Student: What surface does this nanobody cover on its target, a Mycobacteriales thioesterase?

The target is: MSESSPETPSTTDDGLPDGGFAFDAHVVVRWSDMDAFGHINHARMVTLMEEARIQWLLSAGEEYAPLIKSAMIVHVDIRYQSQLRHDDSPLHVGMWIVGNRSVDFTIGYEIRSAQAAPDSKPACVARTQMAVVDIEAHTLRRLTDHEKVLLRQWSRTR

The starting nanobody is: EVQLVESGGGLVKPGGSLRLSCAASGFTFDDSIMAWFRQAPGKEREFVSAIYESRSTSYADSVKGRFTISRDNAKNSLYLQMNSLRAEDTAVYYCAAIIARTITHFKMYWGQGTLVTVSS

This is the structural model for those sequences.
Amino acid sequence: MSESSPETPSTTDDGLPDGGFAFDAHVVVRWSDMDAFGHINHARMVTLMEEARIQWLLSAGEEYAPLIKSAMIVHVDIRYQSQLRHDDSPLHVGMWIVGNRSVDFTIGYEIRSAQAAPDSKPACVARTQMAVVDIEAHTLRRLTDHEKVLLRQWSRTR
Amino acid sequence: EVQLVESGGGLVKPGGSLRLSCAASGFTFDDSIMAWFRQAPGKEREFVSAIYESRSTSYADSVKGRFTISRDNAKNSLYLQMNSLRAEDTAVYYCAAIIARTITHFKMYWGQGTLVTVSS
């Protein structure tokens, strides 16, 4: 297992460097995602963010799957900073963990055109608050100590 | 009612090729995320490749450049073109469908699997 790439190592197990992402998704935009002005529809952006999360879920190892599968969105916040169109596909969606409390965590998103420089201002900045649920009981549950360690690895420490 | 039926597995020599197919029924295929997973004897099932509604694709590092996932929505079919096969690709390959029911919950459905053996 030689090495390593930006995908795996961070500055240790303490989290991501400033500006780092836990996962880099690449999401193709369909023509049906456009509004009448040729820009990606505001509501369709939430669907594209969902696909990005699923890319992360499918790439995660089995030890991470219970956390991701048991999370429920309770709040979405999106700031649209510039317009995106079909020819910006595939969108780069960088994701990380903003932080957590005892029963939830927040995912951060930076969304850019395929043509944008990696350090450029993102076209969209978003956050989703994810409640952790016990699927069988249909109730909130507390994050385990192990789950908190996993979330910290995907967090920006500063 | 959801059914996924894999085919195209078999015995092949290293360096060879196979094309796997998965016929899907019982759901709106166009709205699903389709994926291939595999399980080698004595190992956990692992992700191979996925193709999304958006036509984005993703691949495990071990198969990038050798495997190509595709879908034909008119035929409700998923494919995996497997080239430059190696002994470590020996596994049962499973078709999977991911159908979002709500914004927070995904339902995954699995086929029965098709065996790929890469052996001299």

Tutor: Mainly a helix where the target's hydrophobic I54 and L58 lie beside acidic E50 and E51. The binder's I33, Y52 and F106 meet I54, while its F37, F47, Y52 and I98 surround L58. All structures and outcomes here are computed, by comparing predicted interfaces, rather than measured. Each mutant is compared with the parent, the best design so far.

Student: In the binder's CDR3 loop, T104 rests on target M72 and H105 grazes target I135. Does T104G/H105M undermine what the parent does well?

Tutor: No, it is predicted to build on it, and becomes the parent. M105 lies against M72 and I135, while G104 skims target E50, R53, A71 and I73. Binder R45 also gains a salt bridge to target E62. Methionine probably suits that hydrophobic patch, and glycine may let the loop settle, but their effects aren't separated.

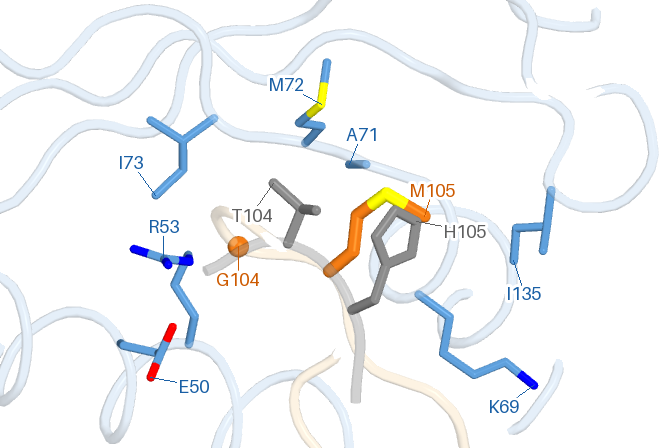
T104G/H105M near target M72 and I135, with old side chains gray, new ones orange and target residues blue. Only one of the repeated predictions is pictured each time, with dashes for its possible hydrogen bonds; a bond that most other predictions lack is treated as absent in the text.

Student: Binder A50 in CDR2 brushes target L58, and I98 in CDR3 presses against it. Is A50Y/I98V harmful or helpful?

Tutor: Very harmful in the prediction, which finds no reliable pose. Tyrosine may crowd L58 while the shorter valine withdraws from it.

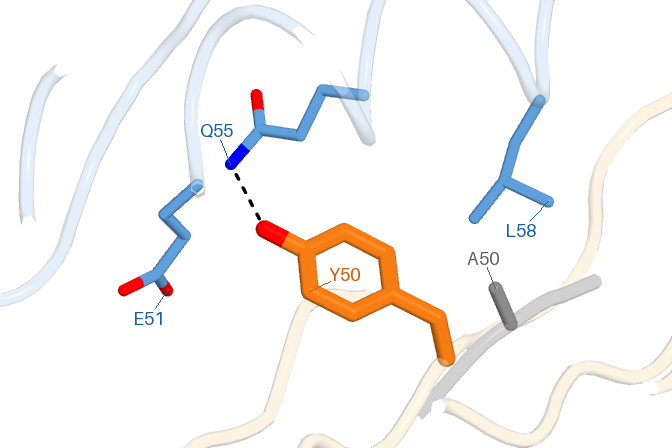
A50Y beside target E51, Q55 and L58.

Student: I33 in CDR1 contacts target I54, while S58 in CDR2 has no steady partner. Up, down or flat: binding after I33W/S58Y?

Tutor: Up, as modelled, so both carry forward. W33 spans target E51, I54 and L58, and binder Y58 reaches target Q55. The larger rings plausibly cover more of the helix.

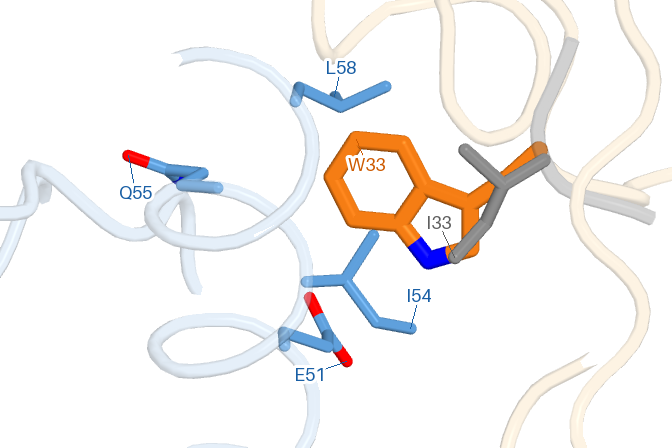
I33W beside target E51, I54, Q55 and L58.

Student: Binder Y58 now meets target Q55, and F106 in CDR3 sits on target E50 and I54. Is Y58F/F106L an upgrade?

Tutor: No, a large predicted downgrade, without a dependable pose. Losing either the tyrosine hydroxyl or the ring at 106 could be responsible.

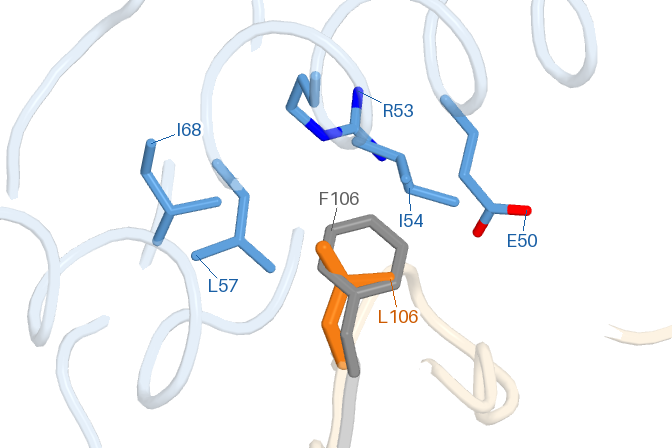
F106L near target E50, I54 and L57.

Student: A35 in CDR1 lightly touches target L58, and R55 in CDR2 makes no lasting contact. Does A35W/R55Q undermine the parent's fit?

Tutor: Yes, severely: the predicted complex has no settled arrangement. Tryptophan probably needs more room than exists beside L58, though removing a positive charge may also matter.

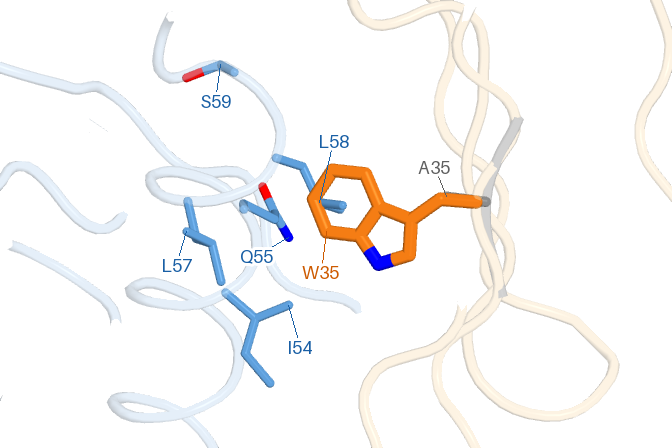
A35W laid onto the parent's pose, near target I54, Q55 and L58.

Student: Back to the binder's contacts with target Q55, E50 and I54: does Y58N/F106L harm or help?

Tutor: It is predicted to do great harm, leaving the placement uncertain. Both mutants containing L106 fare badly, which casts suspicion on leucine, but both also alter Y58.

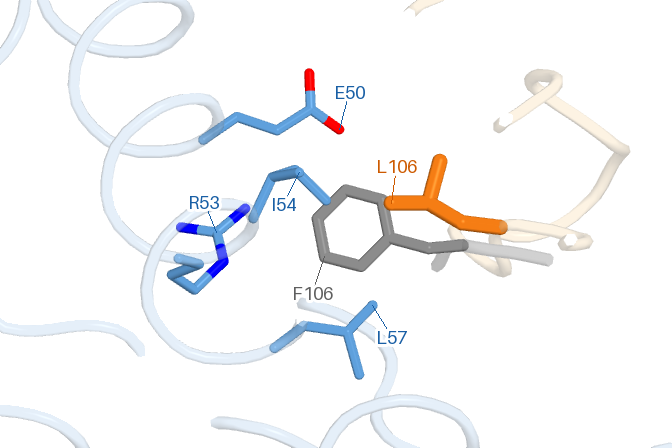
F106L beside target E50, R53, I54 and L57.

Student: In CDR2, E53 forms a salt bridge with target R30, and S56 grazes target V28. Is binding up, down or flat after E53D/S56W?

Tutor: Predicted binding is far down, with no trustworthy pose to inspect. Tryptophan may be too bulky beside V28, and aspartate's shorter reach could contribute.

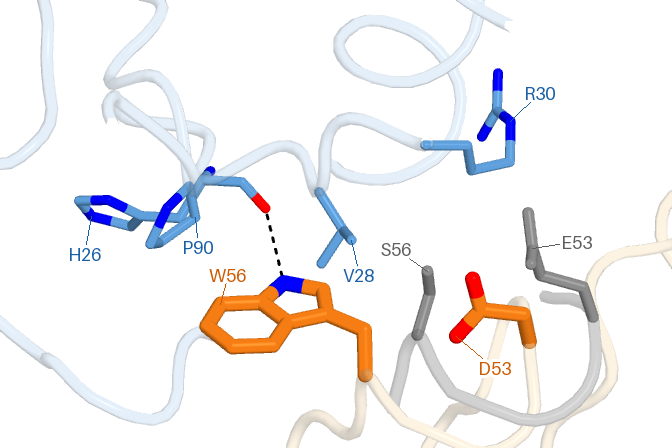
E53D/S56W near target H26, V28 and R30.

Student: Binder G104 skims target E50, R53, A71 and I73, close to where F106 meets the helix. Is G104L/F106S an upgrade?

Tutor: No, a steep computed downgrade, and the nanobody cannot be placed with confidence. Leucine may crowd a tight spot, while serine gives up the ring covering target I54.

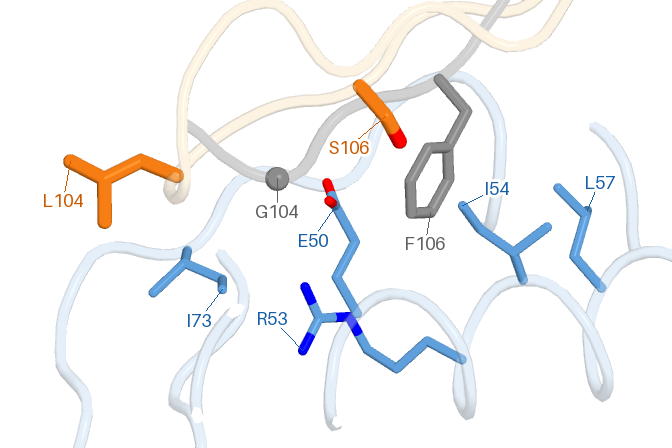
G104L/F106S near target E50, R53, I54 and I73.

Student: I103 in CDR3 lies against target I73, and their backbones share a hydrogen bond. With F106 on target E50 and I54, does I103M/F106Q undermine the parent?

Tutor: Yes, it is predicted to. M103 keeps the backbone bond and contacts target M72, while Q106 hydrogen-bonds to E50 and still touches I54. A new polar bond may not repay the loss of an aromatic face, although M103 could share the blame.

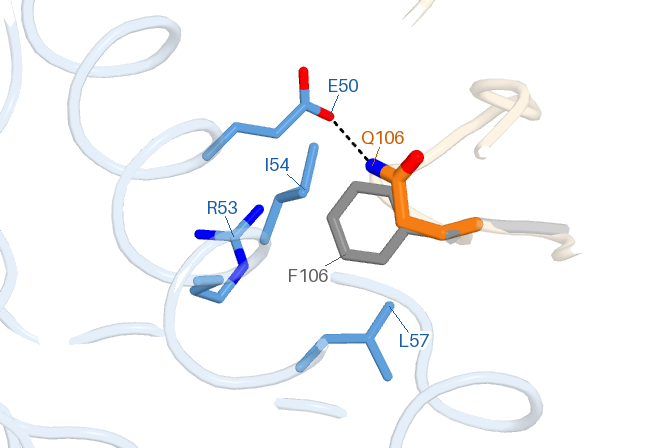
F106Q beside target E50, R53, I54 and L57.

Student: Y58S/F106E replaces the binder's rings on target Q55 and on E50 and I54. Harmful or helpful?

Tutor: Strongly harmful by prediction, with no convincing pose. Glutamate would bring negative charge near E50, and serine is probably too short to reach Q55.

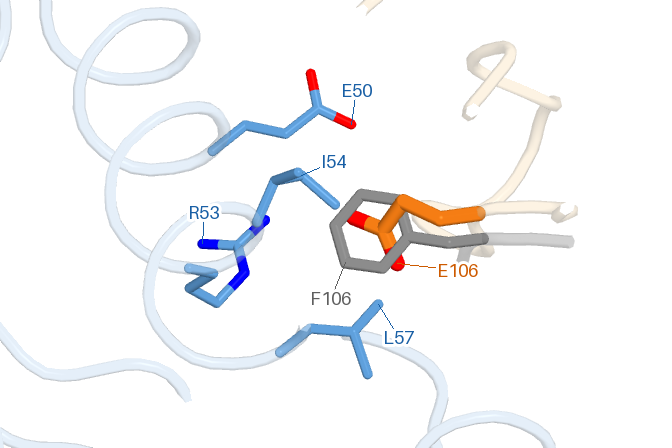
F106E beside target E50, R53, I54 and L57.

Student: Binder E53 pairs with target R30, and M108 in CDR3 leans on target L57. Up, down or flat after E53D/M108V?

Tutor: Sharply down in predicted binding. D53 keeps the salt bridge, but V108 contacts target K69 instead of L57, and binder Y52 loses target E51. Valine may be too short to cover L57, though E53D appears in both this and an earlier poor mutant.

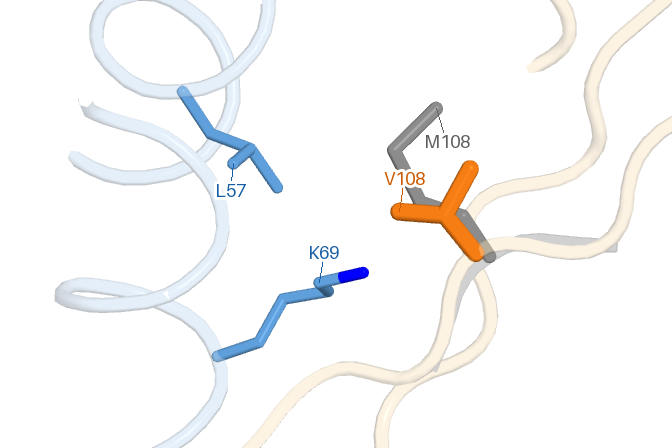
M108V beside target L57 and K69.

Student: Y58L/F106V puts aliphatic side chains where the binder's rings meet target Q55, E50 and I54. Is that an upgrade?

Tutor: No, a major downgrade in the model, with the pose unresolved. Hydrophobic character alone seems insufficient at one or both sites; size and flatness may count.

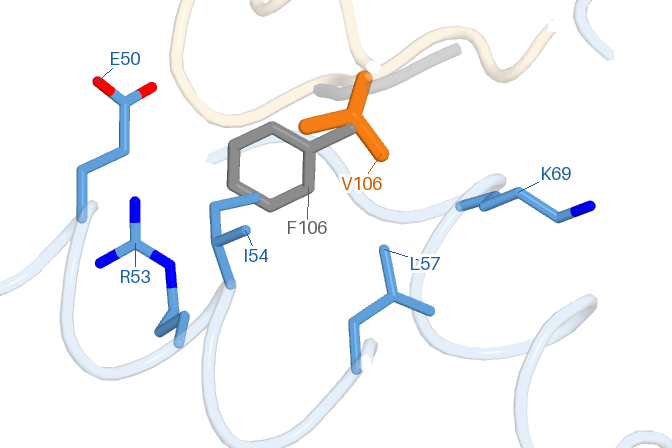
F106V near target E50, I54, L57 and K69.

Student: Y52 in CDR2 rests against target R30 and E51, and binder I103 has its packing and backbone bond with target I73. Does Y52N/I103G undermine that parent?

Tutor: No, it improves on it in the prediction and becomes the new parent. N52 only brushes R30 and E51, G103 keeps the backbone bond, and binder F106 gains one with target K69. Glycine may free CDR3 to seat better. The CDR2 contacts don't explain the gain, since binder E53 loses its salt bridge and sits near the like-charged E51.

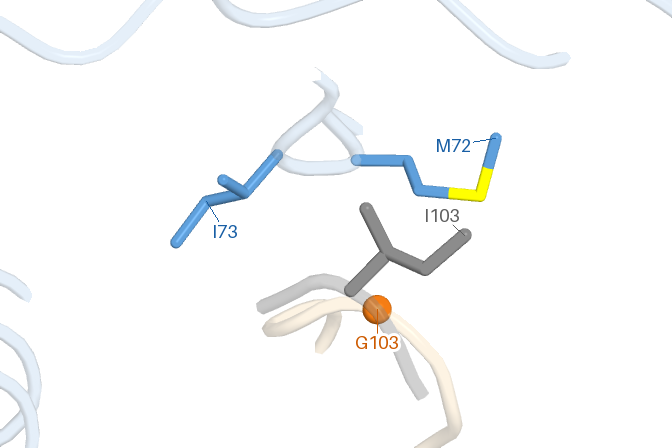
I103G beside target M72 and I73.

Student: Binder S56 now lies on target V28, while F106 contacts target E50, I54, L57 and K69. Is S56R/F106M harmful or helpful?

Tutor: Very harmful, as computed. R56 still meets V28, but M106 retains only I54 and loses the backbone bond. Binder M105 also leaves target S70 and A71, and M108 leaves L57, suggesting that the phenyl ring braces its neighbors.

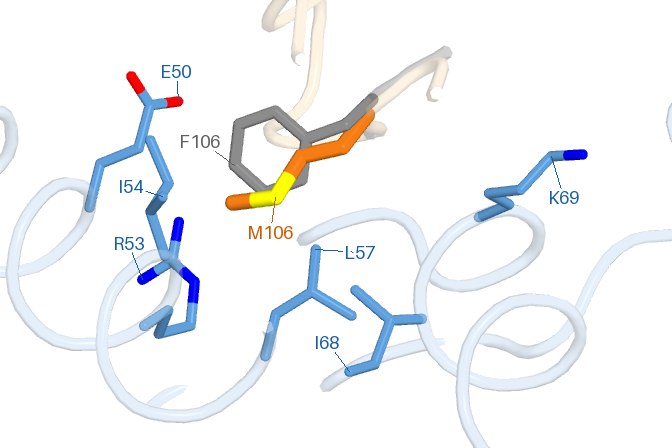
F106M near target E50, I54, L57 and K69.

Student: In CDR3, A100 has no stable contact and R101 just reaches target I135. Does binding go up, down or stay flat with A100Y/R101N?

Tutor: It is predicted to fall a long way. Y100 gains target E50 and I54, N101 has no steady partner, and binder M105 regains I135. However, F106 loses its packing and backbone bond with target K69. Tyrosine may compete for the patch F106 occupies.

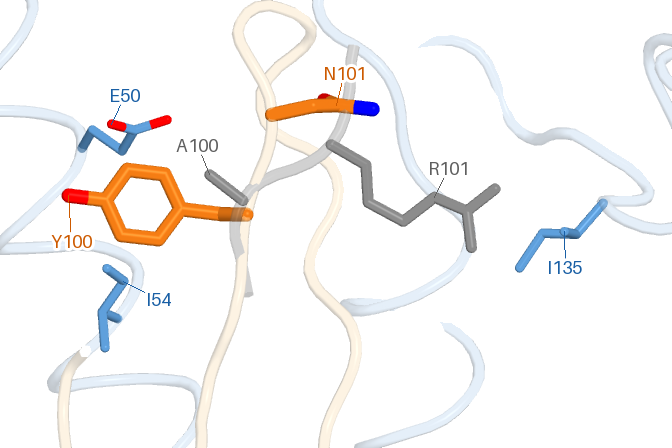
A100Y/R101N near target E50, I54 and I135.

Student: Which design comes out best?

Tutor: The one carrying I33W/Y52N/S58Y/I103G/T104G/H105M. It is predicted to be far better than the start, with moderate confidence in its interface.

Its sequence is: EVQLVESGGGLVKPGGSLRLSCAASGFTFDDSWMAWFRQAPGKEREFVSAINESRSTYYADSVKGRFTISRDNAKNSLYLQMNSLRAEDTAVYYCAAIIARTGGMFKMYWGQGTLVTVSS

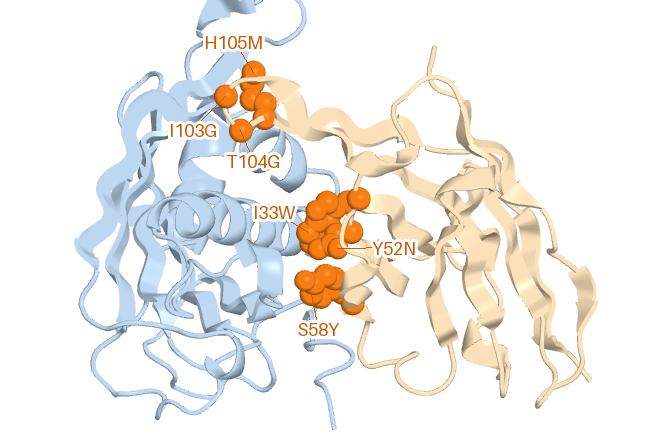
The final complex, with the target pale blue, the binder pale orange and mutated side chains as orange spheres.

Student: So what does this target want from a binder?

Tutor: The predictions favor broad hydrophobic cover of the helix: binder W33, F37, F47 and I98 around target L58, W33 and F106 over I54, and a long M108 reaching L57. At the edges, binder Y58 meets target P6 and Q55, and R45 pairs with target E62. In CDR3, they favor glycines at 103 and 104, M105 against target M72 and V133, and backbone bonds to target I73 and K69.

They disfavor bulk at binder positions 35, 50, 56, 100 and 104, shortening E53 or M108, and every tested replacement of F106 or Y58. Since the mutations come in pairs, each single-position preference remains an inference.